Mutating a minibinder against a dinitrogenase iron-molybdenum cofactor biosynthesis domain protein

The target, from an FCB group bacterium, is: MNKKIAIPTTNGILCAHFGHCEKFTLYEIAEGKIIKEEFITPPPHEPGSYPAFLKAQGCNAIIAGGMGSRAQQLFAQNNIEVIVGLNSDNPKKLVETYISEGLESGANLCDH

The starting binder, 77 residues long, is: SKKELEEMVKYNLRNVEKLEKIAKKGNVTPEQKKRIIEEAKKMRKEVYRLRDRRGSLKELDNLAHKIEDLLIEFFLQ

Predicted complex (target, then binder):
């Protein structure tokens, strides 16, 4: 039901690179709406450490400007969806676009 | 910005140093060691080229992806 989305941010905007960010901004989403925003400081970055860290925070997705294929595999192994290529650096707009595209994709599941 | 470029250069160089440590002290085969050393030399040269030519954040970000993927290959298997 609820989904938690991580966005790597520095100075309140999407980081140029997800592995070099000041914080993760986390958005909790319910019923197509953002219901909570929080900021967490990640541990010192080691290669591959963020998928496990974000899984421990209950994250279901990460939005980043780009990501290497091996890093994407590690996120997928931790059940974290990776979204890249969105056209904004504003964290809230990125999440709102993600919500809107999910609604447009027909992720509406019936009891079938 | 120029500040963001300098930070990305430092970030990439730190990751290249991690590759060099893996080659020296890591649990890698001789063939893996040779590959890591060769790739680290290429990557370090490319970081300096982008720094000296005032490369874009996108170019440095793309290089960061490549360096990180190589680190993940040998650090985490």
């Amino acid at each position: 039901m609820n989904k938690k989305i991580a966005i790597p941010t520095t100075n309140g905007i999407l980081c140029a690179h997800f592995g070099h960010c000041e914080k993760f901004t986390l958005y909790e989403i319910a019923e197509g709406k953002i219901i909570k925003e929080e900021f967490i400081t990640p541990p010192p970055h080691e290669p591959g450490s963020y998928p496990a860290f974000l899984k421990a925070q209950g994250c279901n997705a990460i939005i980043a400007g780009g990501m290497g294929s091996r890093a994407q595999q590690l996120f997928a192994q931790n059940n974290i969806e990776v979204i890249v290529g969105l056209n904004s650096d504003n964290p809230k707009k990125l999440v709102e676009t993600y919500i809107s595209e999910g609604l447009e994709s027909g992720a509406n599941l019936c009891d079938h | 910005s120029k500040k963001e470029l300098e930070e990305m250069v430092k970030y990439n160089l730190r990751n290249v140093e991690k590759l060099e440590k893996i080659a020296k002290k890591g649990n890698v085969t001789p063939e893996q060691k040779k590959r890591i050393i060769e790739e680290a030399k290429k990557m370090r040269k490319e970081v300096y080229r982008l720094r000296d030519r005032r490369g874009s954040l996108k170019e440095l970000d793309n290089l960061a992806h490549k360096i990180e993927d190589l680190l993940i290959e040998f650090f985490l298997q």

The site on the target comprises the loop from Ala16 to His20, another carrying His45, Pro47 and Gly48, and a glycine-rich stretch from Gly65 to Gly68 that leads into a helix bearing Ser69, Arg70, Ala71 and Leu74. The binder meets it with helices 1 and 3. Every structure and binding outcome here is computed, and none is measured. Each trial is compared with the parent, the best design up to that point, and mutations are always in the binder.

The first trial pairs Met8 to Gln in helix 1 with Leu71 to Tyr in helix 3, and computed binding stays about level. Gln8 trades methionine's contact with target His17 for a hydrogen bond to target His20, while Tyr71 rests on target Pro47 as leucine does. Binder Ala64 loses touch with His17. Neither mutation is kept.

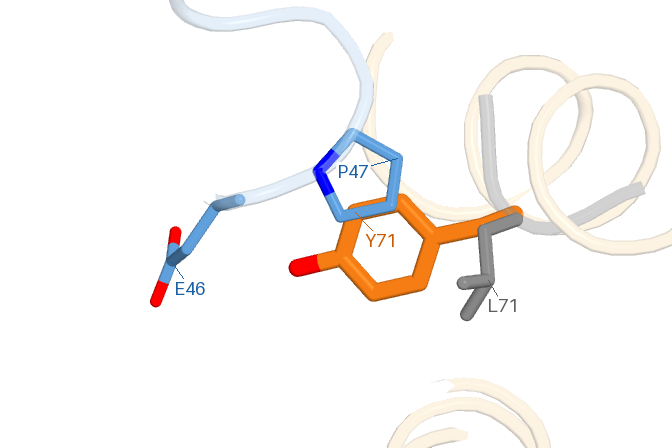
Leu71 to Tyr near target Glu46 and Pro47, with the old side chain gray, the new one orange and target residues blue. The close-ups each come from a single predicted structure, whose polar contacts are dashed; some don't hold up in repeat predictions, and the text doesn't count them.

Tyr11 to Trp, in helix 1, is predicted to strengthen binding. Tyrosine lies against target His17, Gly19 and His20; tryptophan keeps Gly19 and His20 and reaches His45, so the larger ring plausibly bridges the two loops better. Binder Glu68 gains a hydrogen bond to His45 and contact with target Phe18, while binder Met8 and Asp61 let go of His17. This design becomes the parent.

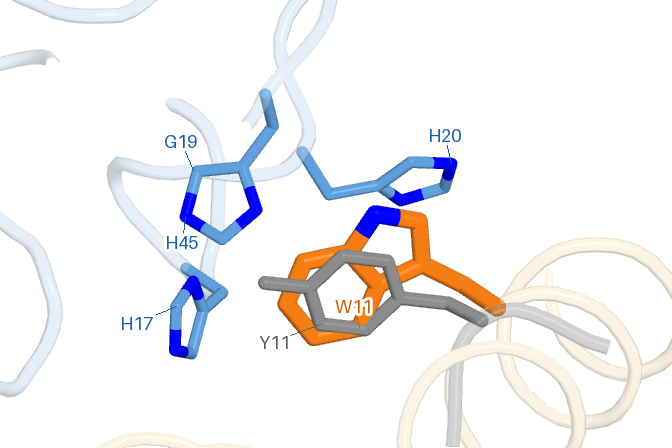
Tyr11 to Trp with target His17, Gly19, His20 and His45.

With Asp61 to Ser, in helix 3, computed binding goes up again. Both side chains touch target Ala16, but now binder Leu57 joins in, and binder Glu68 reaches target Pro47. A small, uncharged residue may let the helix settle closer without the cost of stripping water from a carboxylate. Ser61 is carried forward.

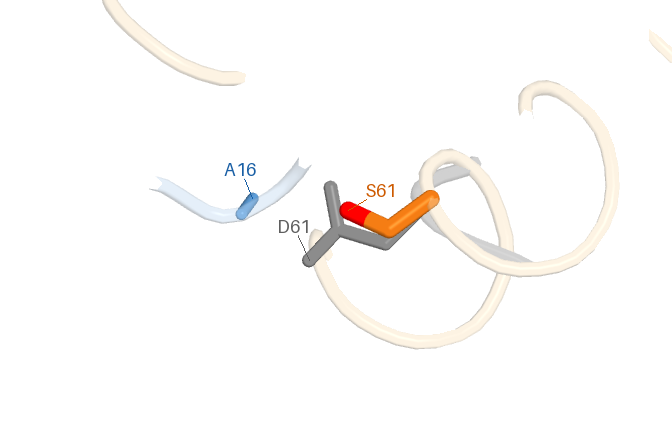
Asp61 to Ser beside target Ala16.

Glu73 to Ile, further along helix 3, leaves predicted binding essentially unchanged. Either residue leans on target Arg70, and binder Glu68 slips off target Pro47. The starting design's salt bridge from Glu73 to Arg70 is already absent in the parent, which may be why the charge is dispensable. Glu73 stays for now.

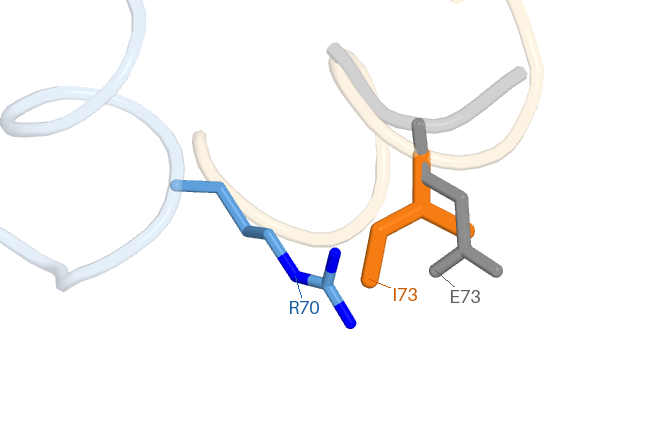
Glu73 to Ile beside target Arg70.

Asp69 to Gln is predicted to weaken binding and is discarded. This helix 3 aspartate hydrogen bonds to the backbone of target Ser69, Arg70 and Ala71, at the start of a helix, where free NH groups suit a short, negative side chain. Glutamine loses the Ala71 bond, and new hydrogen bonds, including its own to the Ser69 side chain, apparently fail to compensate.

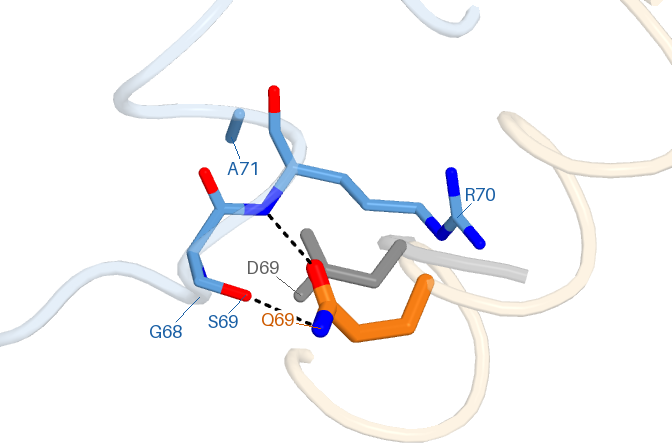
Asp69 to Gln with target Gly68, Ser69, Arg70 and Ala71.

When His65 to Leu and Glu68 to Gln are made together in helix 3, computed binding drops sharply. In the parent, His65 touches target His17, Gly66 and Met67 and hydrogen bonds to the Gly66 backbone, while Glu68 touches target His17, Phe18 and Pro47 and hydrogen bonds to His45. The mutant cannot be placed reliably on the target, so its contacts are unknown. Losing polar interactions is a possible cause, but neither mutation can be singled out. Both are dropped.

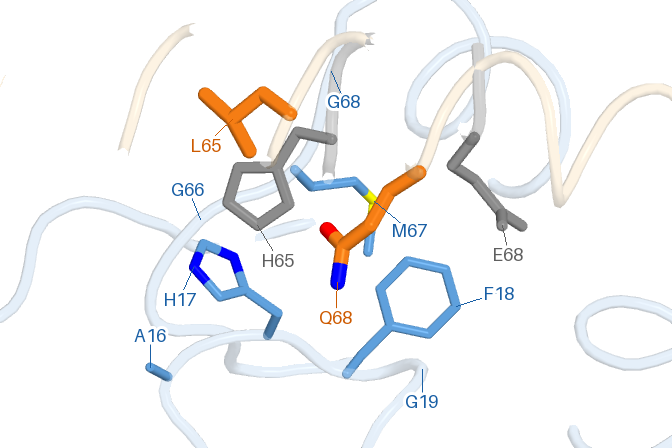
His65 to Leu and Glu68 to Gln, with target Ala16 to Gly19 and Gly66 to Gly68.

The combination of His65 to Gln and Glu73 to Leu is predicted to bind better and becomes the parent. Gln65 lies along target Gly66, Met67 and Gly68, giving up histidine's backbone hydrogen bond and His17 contact. Leu73 still leans on target Arg70, and binder Ser61 gains a hydrogen bond to the target's Ala16 backbone. The earlier neutral result with Ile73 hints that position 65 matters more, but this pair does not separate the effects.

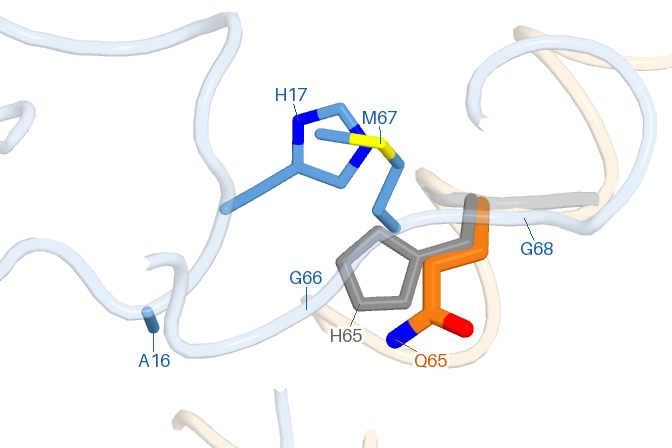
His65 to Gln with target Ala16, His17, Gly66, Met67 and Gly68.

Leu76 to Arg, at the end of helix 3, sends computed binding down. Leucine only grazes target Pro47, Gly48 and Leu74, and arginine grazes Leu74 alone. Such faint contacts explain little, though a positive charge may be unwelcome beside this nonpolar patch. Leu76 is retained.

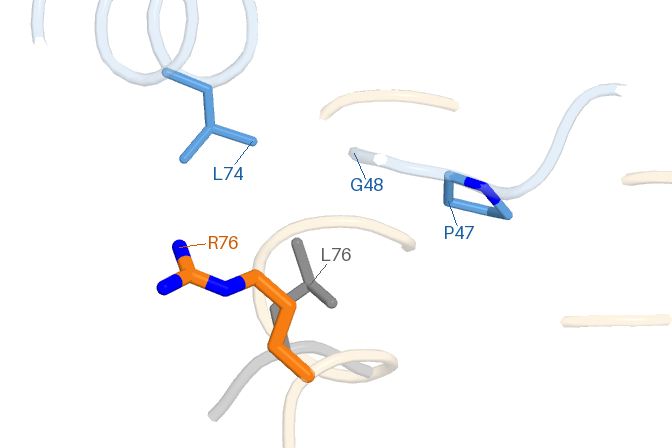
Leu76 to Arg near target Pro47, Gly48 and Leu74.

Trp11 to Phe makes no real difference to predicted binding. In this comparison both rings cover target His17, Gly19, His20 and His45, and with phenylalanine binder Leu76 sits more firmly against target Pro47 and Leu74. An aromatic face reaching both loops seems to matter more than the indole itself. The parent keeps Trp11.

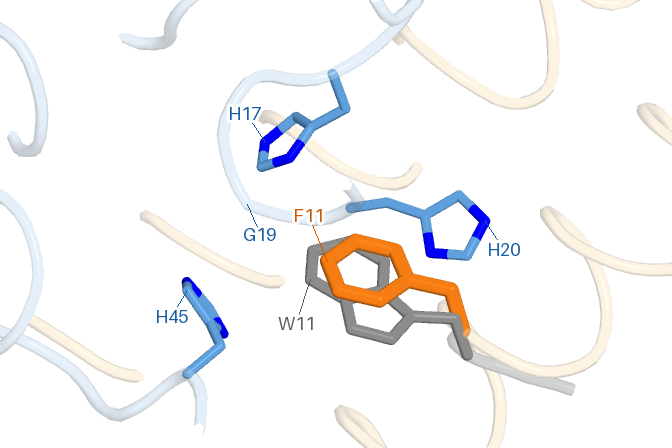
Trp11 to Phe with target His17, Gly19, His20 and His45.

Ala64 to Leu, in helix 3, is predicted to bind much worse and is rejected. Alanine sits against target His17. Leucine adds contact with target His20, but binder Trp11 loses target Gly19 and His45. The likely explanation is crowding: extra bulk here displaces the neighboring ring, so a new contact comes at the expense of more useful ones.

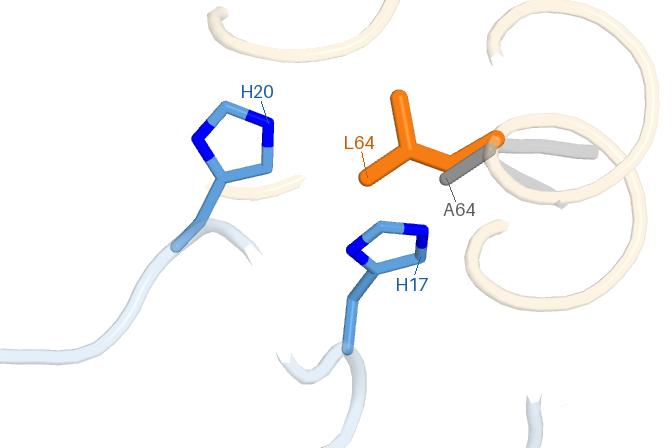
Ala64 to Leu beside target His17 and His20.

Computed binding also falls steeply with Trp11 to Asp. The aspartate touches and hydrogen bonds to target His20, but abandons His17, Gly19 and His45. A small charged group evidently cannot replace a broad ring lying over histidines and glycine backbone. Trp11 remains.

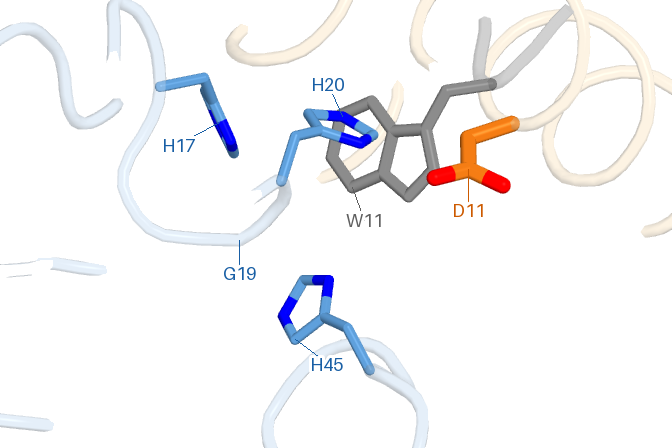
Trp11 to Asp with target His17, Gly19, His20 and His45.

Next come Met8 to Phe and Gln65 to Asn, which together are predicted to strengthen binding. Met8 touches only target His20 in this parent, whereas Phe8 spreads across Ala16, His17 and His20. The shorter Asn65 keeps target Met67, releases Gly66 and Gly68, and hydrogen bonds to His17. Either the wider coverage or the new bond could be responsible, and both mutations are carried forward.

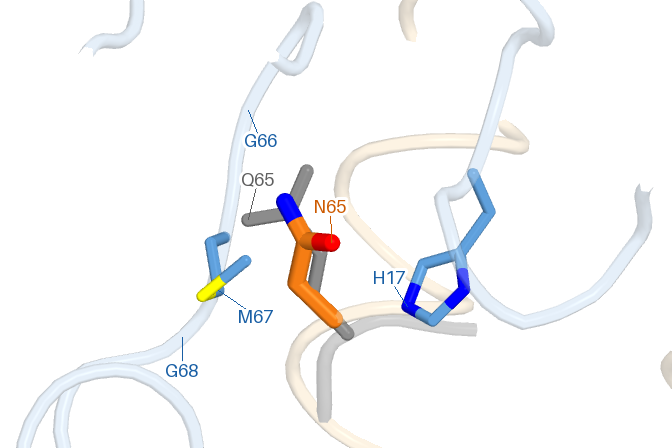
Gln65 to Asn with target His17, Gly66, Met67 and Gly68.

Combining Trp11 to Tyr with Asn65 to Thr is predicted to weaken binding greatly. Tyr11 hydrogen bonds to the target's Gly19 backbone but loses His17 and His45. Thr65 touches target His17 and Gly66 through Gly68, without asparagine's hydrogen bond. Binder Glu68 also leaves His17, and binder Leu71 leaves target Pro47. Tyrosine has already fared worse than tryptophan, but threonine may share the blame, and the parent stands.

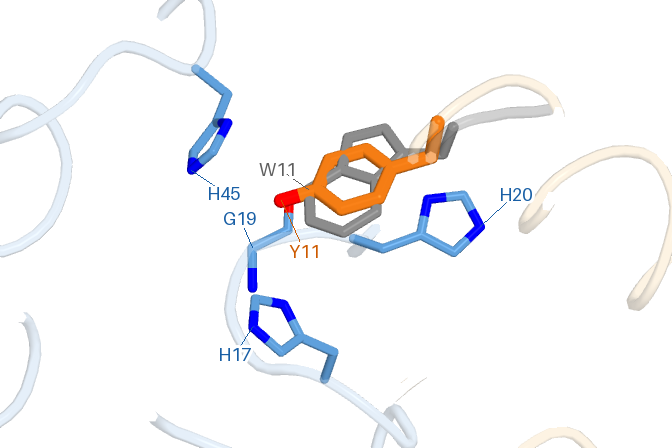
Trp11 to Tyr with target His17, Gly19, His20 and His45.

With Asp69 to Gly and Leu76 to Gly, computed binding goes down. Gly69 forfeits the hydrogen bonds to the backbone of target Ser69, Arg70 and Ala71 and only brushes Arg70, while Gly76 has just a faint contact with target Pro47. The missing aspartate is the natural suspect, but glycine also tends to loosen helices, and either mutation could contribute. Neither is adopted.

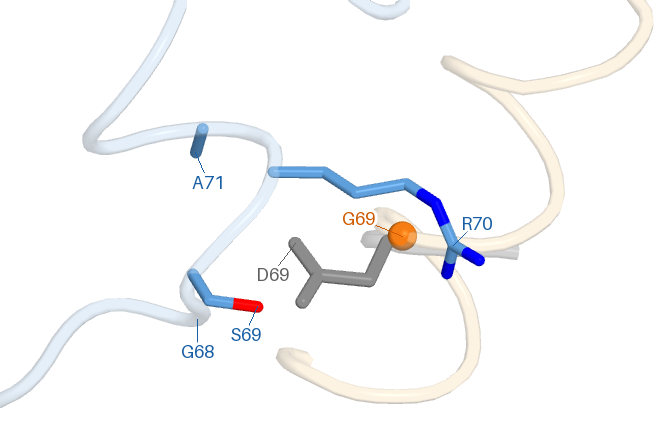
Asp69 to Gly with target Gly68, Ser69, Arg70 and Ala71.

Val9 to Ala, in helix 1, together with Glu68 to Asp is predicted to bind better. Position 9 has no lasting contact with the target in either form. Asp68 keeps target His17 but gives up Phe18 and the hydrogen bond to His45, while binder Asn65 gains a hydrogen bond to the target's Met67 backbone and contact with target Gly68. The shorter acid may let Asn65 seat better, though alanine could help by stabilizing its own helix. Both enter the parent.

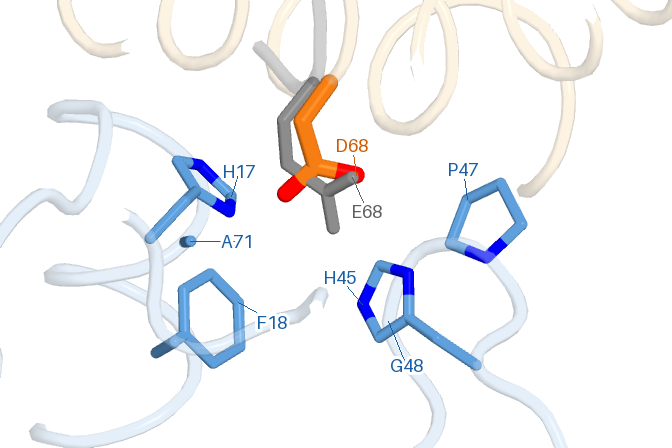
Glu68 to Asp with target His17, Phe18, His45 and Pro47.

Glu7 to Asp, in helix 1, leaves computed binding about where it is. Both acids only skim target His20, so shortening the side chain has little to disturb. Glu7 is kept.

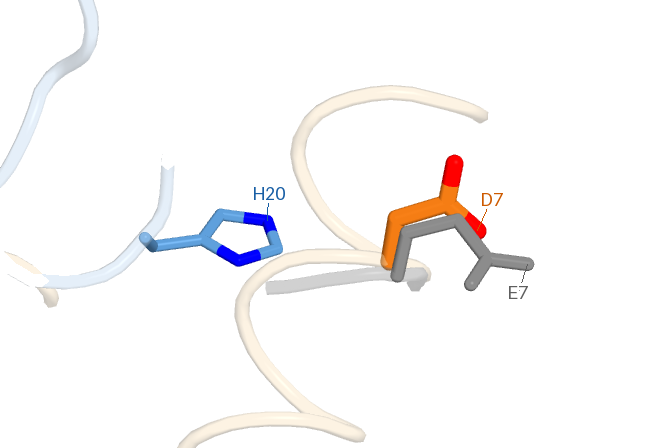
Glu7 to Asp near target His20.

Lys33 to Arg, in helix 2, has no appreciable effect on predicted binding. The charge is conserved and neither side chain engages the target. The mutation is not taken up.

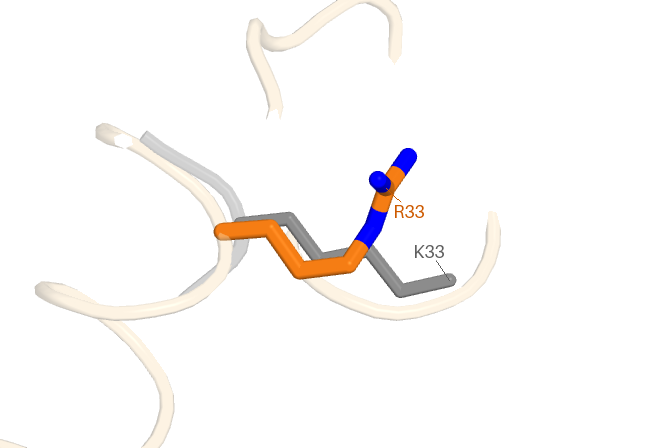
Lys33 to Arg, with no target residue close enough to draw.

The best design overall is therefore the parent formed by Val9 to Ala and Glu68 to Asp. It differs from the start by Phe8, Ala9, Trp11, Ser61, Asn65, Asp68 and Leu73, and is predicted to bind far better, with a confidently modelled interface.

Its sequence is: SKKELEEFAKWNLRNVEKLEKIAKKGNVTPEQKKRIIEEAKKMRKEVYRLRDRRGSLKELSNLANKIDDLLILFFLQ

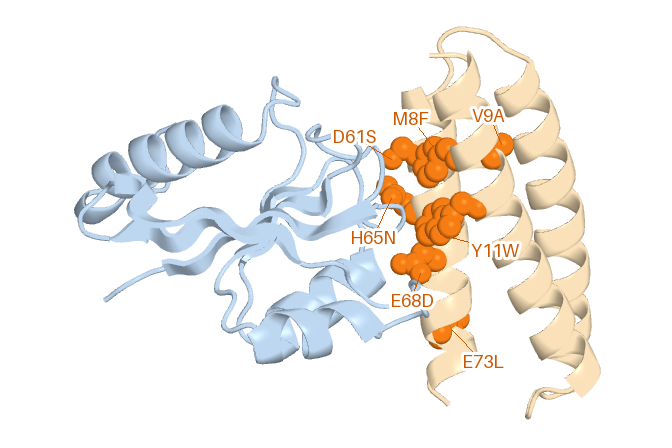
The final complex, with the target pale blue, the binder pale orange and the side chains that differ from the start as orange spheres.

So what does this target want? Over its histidine-rich loop, the predictions favor aromatic cover: Trp or Phe at binder position 11, reaching across to target His45, and probably Phe at 8. On helix 3 they favor compact residues, with Ser61 against target Ala16 and Ala64 against target His17. Binder Asn65 and Asp68 also meet His17, with Asn65 bonding to the target's Met67 backbone, though each was introduced alongside another mutation.

Binder Asp69 is the preferred cap for the target helix beginning at Ser69. Beyond it, binder Leu71, Ile72 and Phe75 give nonpolar cover to target Pro47, Ile72 also reaches target Leu74, and position 73 needs no charge to sit against target Arg70. Binder Lys18 to the target's His45 backbone and binder Leu57 against target Ala16 complete the interface, though neither was varied.

The predictions argue against Asp or Tyr at binder position 11, bulk at 64, replacing Asp69 and placing Arg at 76. They also warn against combining Leu65 with Gln68, or Thr65 with Tyr11. An added hydrogen bond or contact is not expected to improve binding if it costs the aromatic cover or the helix cap.